Researcher: Which surface of the target does this nanobody cover?

Modeller: A short helix, the neighbouring strands and a loop near the N-terminus of a bacterial putative restriction endonuclease domain-containing protein. All structures and binding outcomes here are computed, not measured.

Researcher: These are the sequences, numbered sequentially rather than by an antibody scheme.

Target: MIGPTRLHRYTYADYVALEQTSSTKHEFLDGEIYAMAGGSEEHSALCAQVLRLLGNAIGDRPCRVHTSDLRVYVESAGLATFPDGSVICGPLSQHEPSPTSTALNPTLLLEVTSDSSEDYDTGFKLEAYRSIPSLEEYVVVSHRERRITVHRRAPDRGWTATVGVRGGAVEVRSLGTTLTIDEVYRASAIC

Starting nanobody: QVQLQESGGGLVQAGGSLRLSCTTSGFISSIIAMSWFRQAPGEEREFVGAISWSGDKTDYADSVKGRFTISRDNAKNTFYLQMNSLKTEDTAVYYCAAFAGDPPDPRRIYIYWGQGTQVTVSS

Modelled complex:
Amino acid sequence: MIGPTRLHRYTYADYVALEQTSSTKHEFLDGEIYAMAGGSEEHSALCAQVLRLLGNAIGDRPCRVHTSDLRVYVESAGLATFPDGSVICGPLSQHEPSPTSTALNPTLLLEVTSDSSEDYDTGFKLEAYRSIPSLEEYVVVSHRERRITVHRRAPDRGWTATVGVRGGAVEVRSLGTTLTIDEVYRASAIC
Amino acid sequence: QVQLQESGGGLVQAGGSLRLSCTTSGFISSIIAMSWFRQAPGEEREFVGAISWSGDKTDYADSVKGRFTISRDNAKNTFYLQMNSLKTEDTAVYYCAAFAGDPPDPRRIYIYWGQGTQVTVSS
């Protein structure tokens, strides 16, 4: 009896069954289910600061800023996950097979990195998020240094990236605002 | 490894009741939820219902809501499926399933299955 733990091609319905009764969050990717790690105190503080700044920038736009409690389904990647933040402009489009509050159509996604998220999975997530038709920008906030990267959809379906570091800023065009690096990191221990 | 043993299946008349049991053993500290599935001949496996490991949260398929109840015996490692108002379309092999962390990587979730127990509902 060798390898009974190789049953890793689970269905999305299996994932939904788990999520309906679990007190913790899980990610679904390509037939596999993963528990999501919690963030550190520093990670939490950075998430809150960025979400506050994005919320201030919304103004009268028909947009809402969401915490990591909003599940996002990436159709082309078969990925269900909980980004650290999301902005949805216009009517919410929901993924019908998922539990309620599962969005298909973010305008902007936010990730604050951690030791567990920086690696290959962060690279894969970047590619998956680029496939979301509604997504205009993907904001990555570093937990190691004062650095913010904004990936932006270009006119011909390509993507560009801009990087801001200490003393600088990055444009968030989808919200008509600029994130000042030192403002995002103001209360952070990161120097 | 998590090990599951179902019991309580059998033949019952339509409109009747039956109670299935699922006893868990092995590395049960990694279990986060328990579920019941069923499979009729020639059909794909179908979700019936689920319960959190703590027992405080349940969910059911629409086809069984109001008729089936999942519960946990806190003194034992045993979960139950109480099936009331049984219909002939409830005839199936019923499987207990556990959602549990993989011991080498507890963040990776596996589904462990029991061997199944036959429930037959006659008209």

Each trial mutates the best design so far, the reference. Does S52I/I109W make a better binder?

Modeller: No, a far worse one is predicted, with no reliable binding pose. In the reference, binder S52 in CDR2 grazes target T21, while I109 in CDR3 nestles against target L18, H26 and I33 and pairs its backbone with I33. Tryptophan may be too bulky there, but either mutation could be responsible.

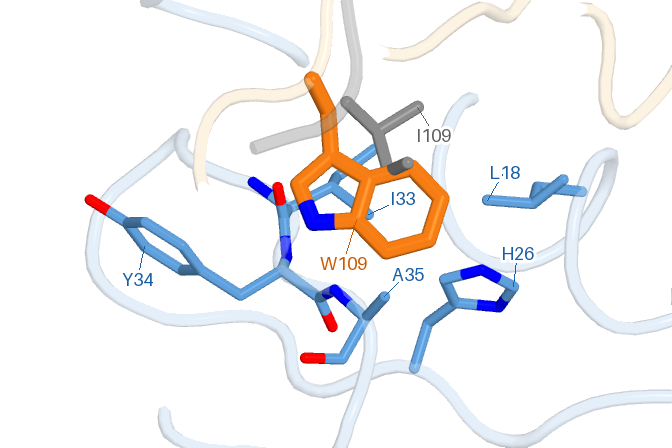
I109W laid onto the reference pose near target L18, H26 and I33, with the old side chain gray, the new one orange and target residues blue. Throughout, dashed lines are the polar contacts of just the one model drawn; the text goes by what most predictions agree on, which may be fewer bonds.

Researcher: If Y110I is the only difference, does binding stay the same?

Modeller: No, predicted binding increases, and this becomes the reference. The CDR3 tyrosine rests on target T5, whereas isoleucine only brushes target Y10. Its branched side chain may favor an extended backbone, but the contacts don't explain the gain.

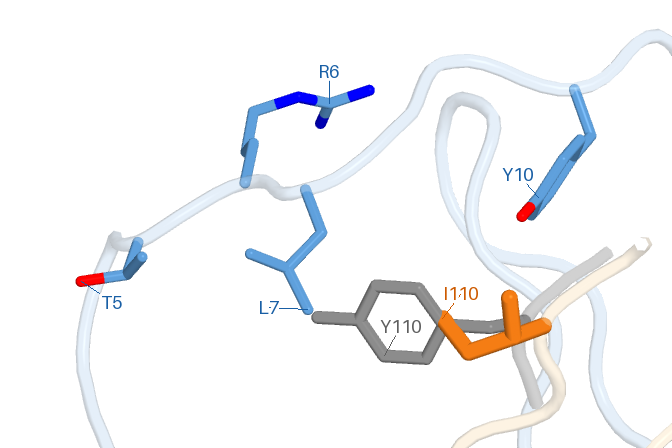
Y110I beside target T5, R6, L7 and Y10.

Researcher: How would you tag S35R/A50V: better, worse or tie?

Modeller: Worse, by a large predicted margin. Binder S35 in CDR1 has no consistent target contact, and A50 in CDR2 lies just within reach of target A17 and T21. The variant cannot be placed reliably. Larger side chains may crowd the helix or disturb the nanobody's own packing, though their effects aren't separated.

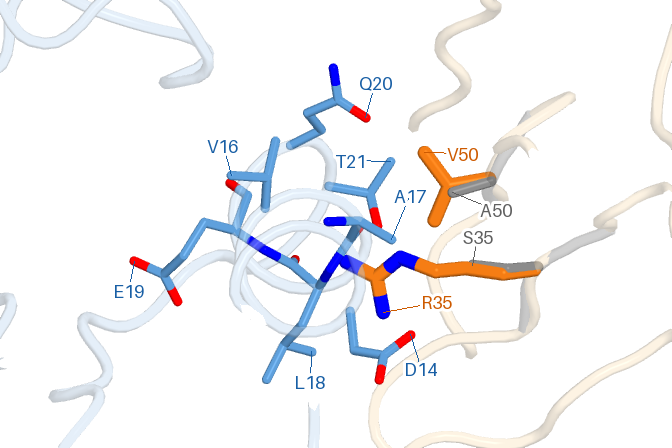
S35R/A50V laid onto the reference pose, facing target residues including A17 and T21.

Researcher: Does F99Y improve the binder?

Modeller: Yes, in the predictions it does, and it is carried forward. Phenylalanine at this CDR3 position lies against target A17 and L18. Tyrosine lies against D14 and L18 and hydrogen-bonds to the D14 backbone. The likely benefit is a polar anchor added to a ring that still covers the helix.

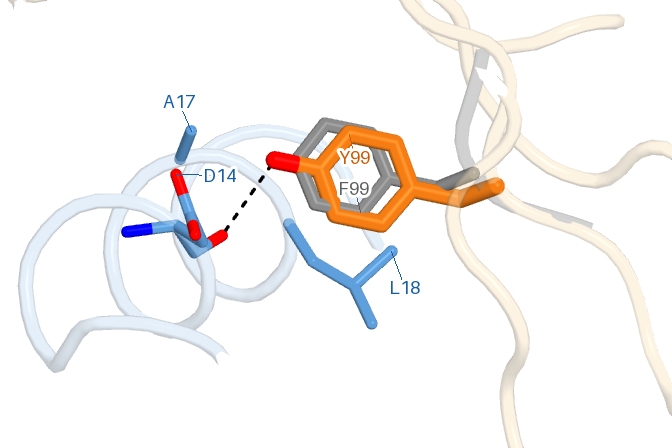
F99Y with target D14, A17 and L18.

Researcher: Would binding be unchanged with I111W alone?

Modeller: No, it is expected to fall sharply. Binder I111 in CDR3 fits against target Y10 and D14, and its backbone hydrogen-bonds to Y10. Tryptophan yields no dependable pose, suggesting that its double ring doesn't fit this space.

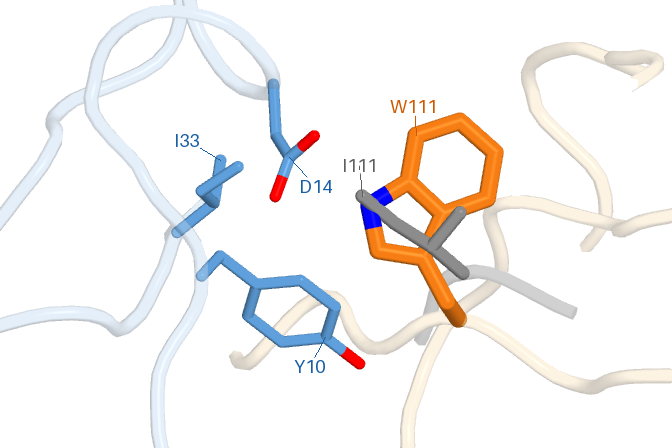
I111W near target Y10, D14 and I33.

Researcher: Is D59G/I111H better, worse or a tie?

Modeller: Much worse, as modelled, and the complex is uncertain. Glycine removes the CDR2 side chain that touches and hydrogen-bonds to target Q20. Histidine puts a polar ring where isoleucine meets target Y10 and D14. Either change could be costly.

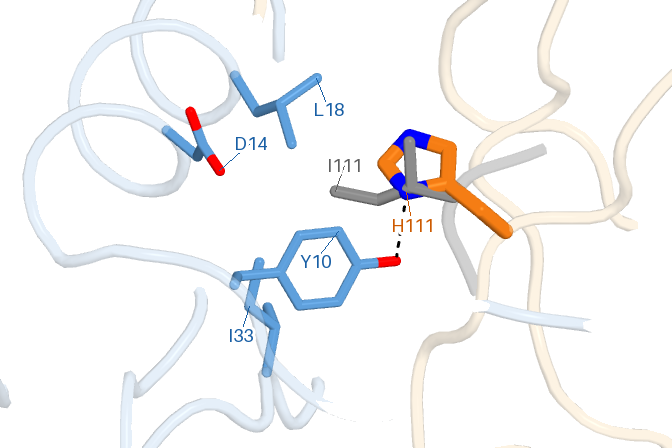
I111H among target Y10, D14, L18 and I33.

Researcher: Does Y99M make a better binder?

Modeller: No, the prediction is far worse, with no convincing pose. Methionine is hydrophobic, but lacks both the flat ring that covers target D14 and L18 and the hydroxyl to bond with the D14 backbone. Since phenylalanine also supports a pose, the ring seems especially important.

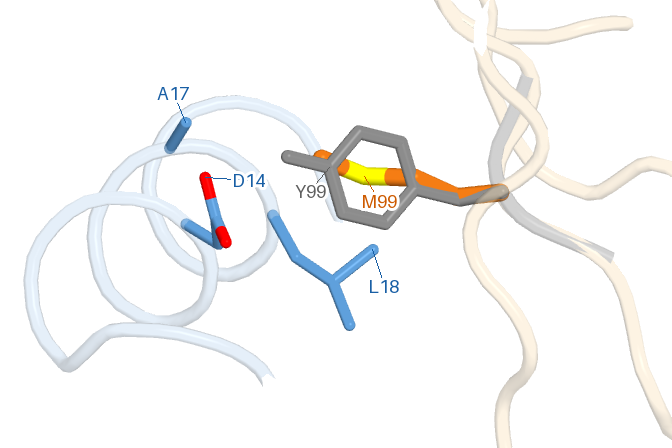
Y99M beside target D14, A17 and L18.

Researcher: With only R107Q changed, does binding remain the same?

Modeller: Yes, predicted binding is about the same, so the reference keeps arginine. Both residues at this CDR3 position hydrogen-bond to target A35 backbone to backbone, which probably explains why the side chain matters little.

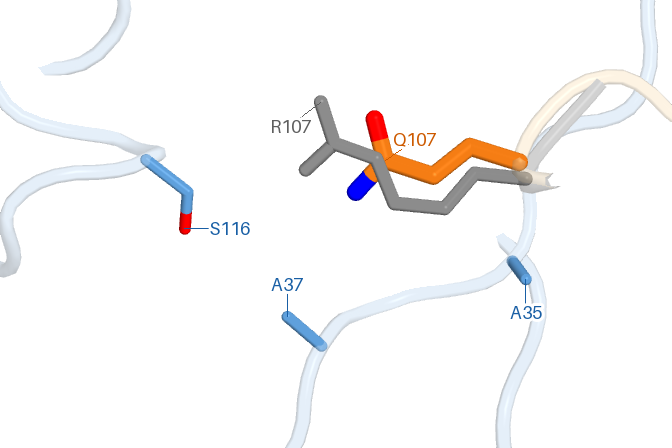
R107Q with target A35, A37 and S116.

Researcher: Which label fits S52Y: better, worse or tie?

Modeller: Worse, and the predicted drop is large. Where serine only skims target T21, tyrosine presses on T21, S22 and S23, hydrogen-bonding to S22 and the S23 backbone. But the nanobody shifts. Although binder I109 gains contact with target Y34, D59 loses its packing against target Q20, and Y99 loses both its packing and its hydrogen bond with target D14. The new contacts apparently come at the expense of more valuable ones.

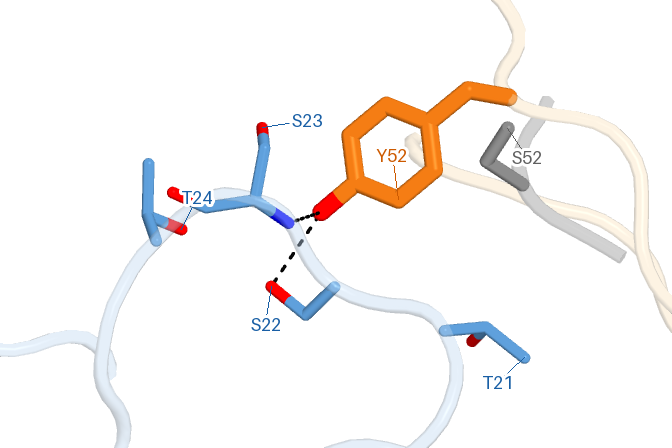
S52Y alongside target T21, S22, S23 and T24.

Researcher: Is the binder better with I111G?

Modeller: No, it is computed to be far worse. Glycine keeps the backbone hydrogen bond to target Y10 and adds one to the L7 backbone, but has no side chain to set against Y10 and D14. Elsewhere, binder F37 reaches target D14, binder Y99 and I110 gain contacts with Y10, and D59 loses its hydrogen bond to target Q20. The additions seem unable to replace isoleucine's nonpolar bulk.

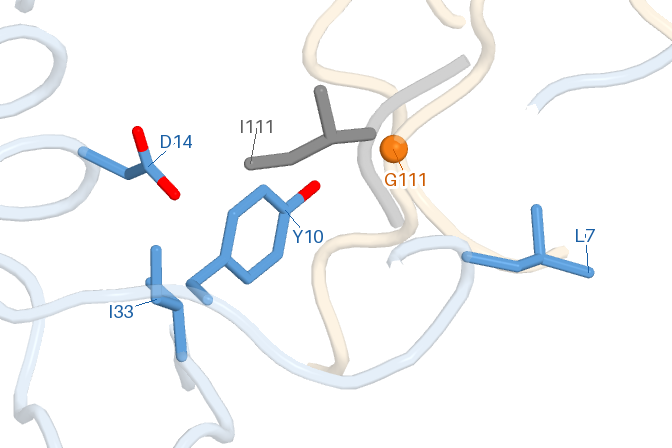
I111G near target L7, Y10, D14 and I33.

Researcher: If K57S/G101P is the only difference, does binding hold level?

Modeller: No, modelled binding rises, and both mutations join the reference. Serine at CDR2 position 57 touches target T21, as lysine does, and CDR3 position 101 has no persistent target contact before or after. The new contacts are in the binder's framework, where F37 meets target A13 and W113 meets target D14. Proline might stiffen CDR3, or the shorter serine might let the nanobody settle closer, but neither can be credited alone.

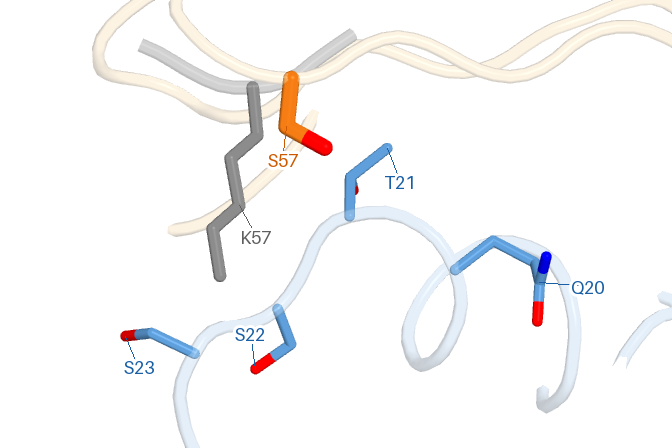
K57S beside target Q20, T21, S22 and S23.

Researcher: Better, worse or tie for I51S/I111D?

Modeller: Far worse, by prediction. Position 51 in CDR2 stays in marginal contact with target T21. Aspartate 111 forms a salt bridge with target R6 and hydrogen bonds to Y10 and the L7 backbone, but leaves D14, and the pose moves. Binder S57, Y99 and W113 gain contacts, while F37 loses target A13 and A17, and R45 loses its salt bridge with target D14. Aspartate may draw the nanobody toward the loop at the helix's expense, though I51S could contribute.

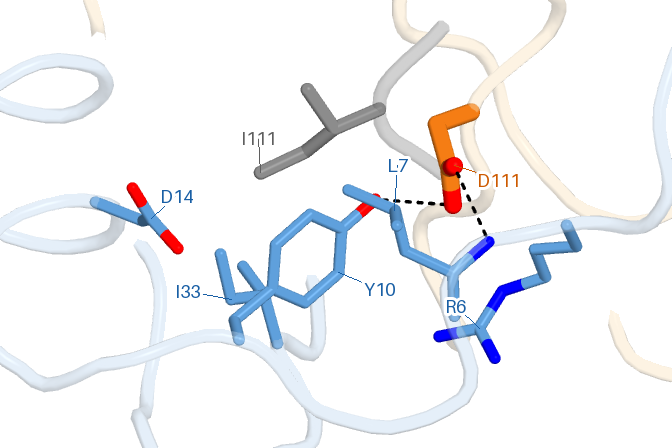
I111D with target R6, L7, Y10 and D14.

Researcher: Does S52G improve binding?

Modeller: No, it is predicted to make little difference, and serine stays. Either residue scarcely reaches target T21, so removing the side chain probably gives up little.

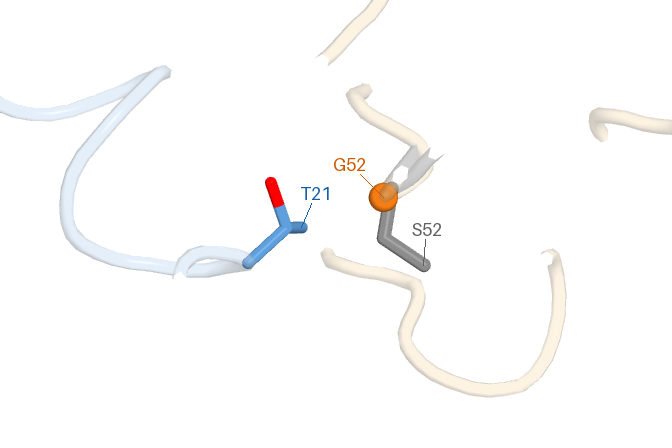
S52G next to target T21.

Researcher: Would P104T alone leave binding as it is?

Modeller: Yes, computed binding is roughly unchanged, and the reference stands. Neither proline nor threonine at this CDR3 position makes a lasting contact with the target.

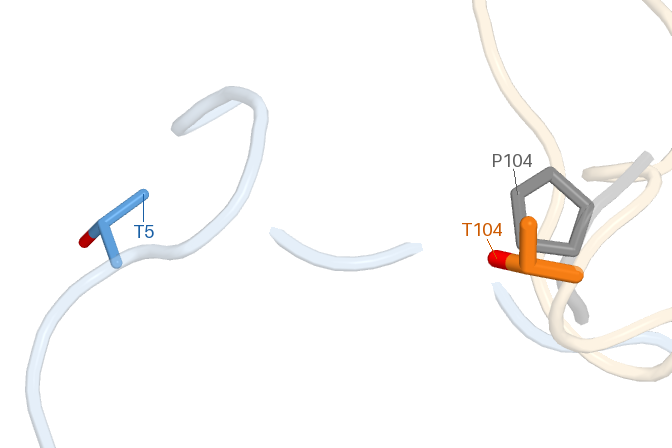
P104T shown with target T5.

Researcher: How do you tag R108Y: better, worse or tie?

Modeller: Worse, in the predictions. Both side chains at this CDR3 position lean on target Y34, so the contacts don't account for it. Arginine forms a salt bridge with target E32 in the starting design, hinting that its charge helps, but that bridge isn't seen in the current reference.

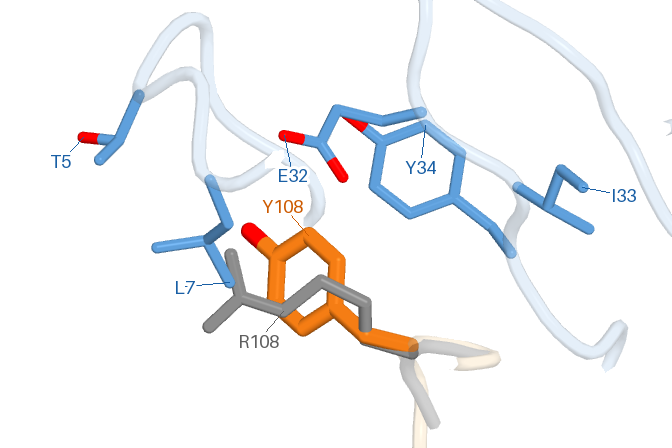
R108Y near target E32, I33 and Y34.

Researcher: Does I111Y give a better binder?

Modeller: No, a much worse one is expected. Isoleucine's fit against target Y10 and D14 gives way to an uncertain pose. As with tryptophan, a large rigid ring probably cannot occupy the space of a compact, branched side chain.

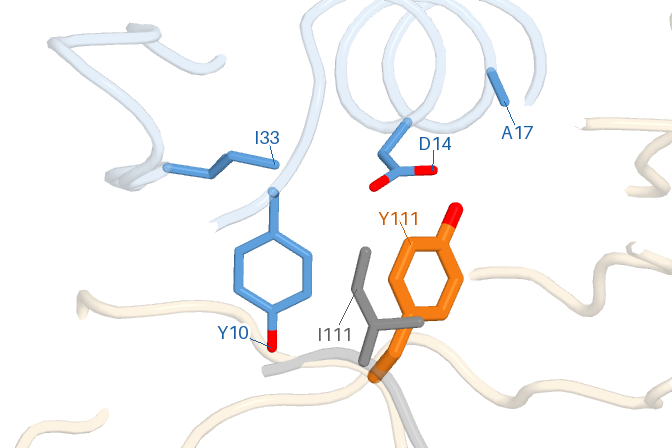
I111Y among target Y10, D14, A17 and I33.

Researcher: Does binding stay the same with P104R/R107V?

Modeller: Yes, about the same as modelled, and neither mutation is kept. Binder position 104 still has no regular target contact. Valine 107 preserves the backbone bond with target A35 and adds packing against Y34, while binder R108 reaches target L7. These extra contacts bring no evident benefit.

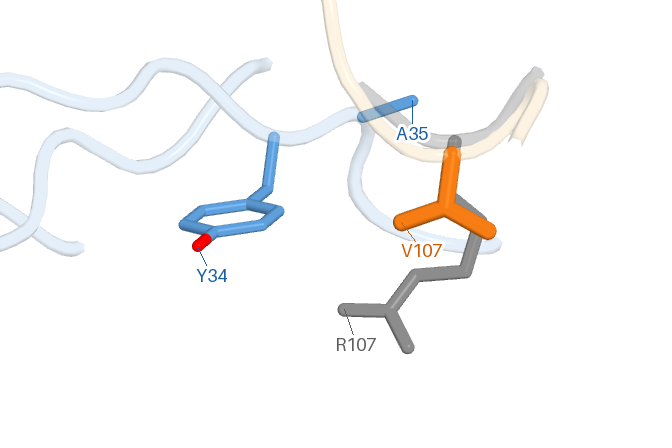
R107V beside target Y34 and A35.

Researcher: And I32F/S52Y: better, worse or tie?

Modeller: Far worse is the prediction, with no trustworthy pose. In the reference, binder I32 in CDR1 sits against target L18, and S52 lightly touches target T21. S52Y is heavily penalized alone in an earlier reference and may suffice to explain this, so the effect of I32F remains unknown.

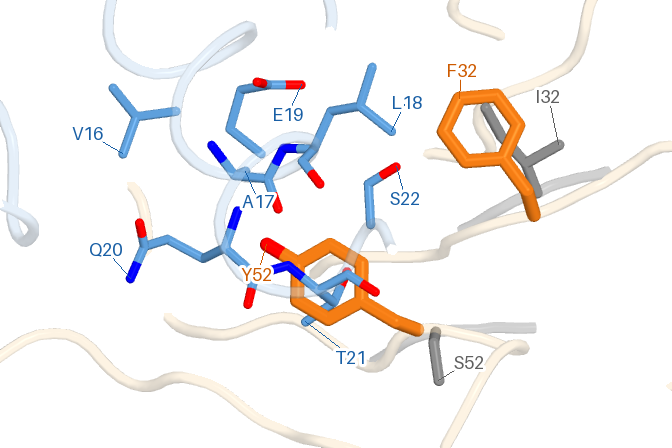
I32F/S52Y laid onto the reference pose, near target residues including L18, T21 and S22.

Researcher: Which design is best overall?

Modeller: The one carrying K57S/F99Y/G101P/Y110I. Its predicted binding is far better than the starting design's, and its interface is modelled with confidence.

Final nanobody: QVQLQESGGGLVQAGGSLRLSCTTSGFISSIIAMSWFRQAPGEEREFVGAISWSGDSTDYADSVKGRFTISRDNAKNTFYLQMNSLKTEDTAVYYCAAYAPDPPDPRRIIIYWGQGTQVTVSS

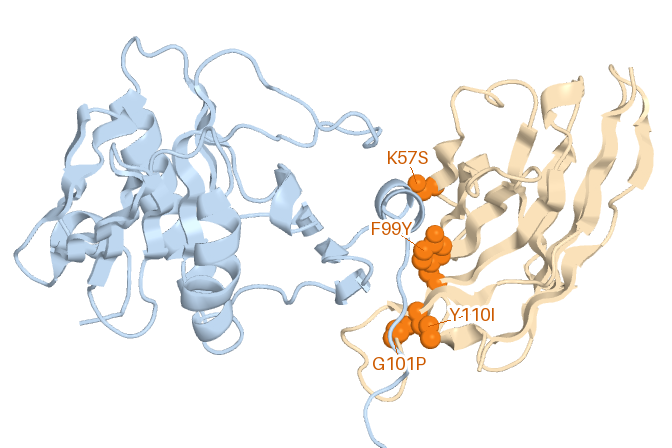
The whole final complex, with the target pale blue, the binder pale orange and the side chains that differ from the start as orange spheres.

Researcher: What does this target want from a binder?

Modeller: The predictions favor close coverage of the helix, with CDR3 reaching onto the adjoining loop and strand. At binder position 99 they favor an aromatic ring, preferably tyrosine, which covers target L18 and bonds to the D14 backbone. At 111 they favor isoleucine, medium-sized and nonpolar, against target Y10 and D14.

Along the strand, binder I109 supplies hydrophobic packing and a backbone bond to target I33, though it is never mutated alone. Position 107 bonds through its backbone and accepts varied side chains, while 108 prefers arginine to tyrosine. Around the helix, the best model has hydrophobic binder residues I32, F37, F47 and W113 in contact, R45 paired with target D14, and S57 and D59 against target T21 and Q20. Isoleucine is favored over tyrosine at 110, and S57 with P101 as a pair, while 104 is tolerant.

The predictions argue against large rings or glycine at 111, methionine at 99 and bulk at 52, where serine or glycine suffices. They also disfavor variants that gain hydrogen bonds or salt bridges while shifting the nanobody out of its contacts with the helix.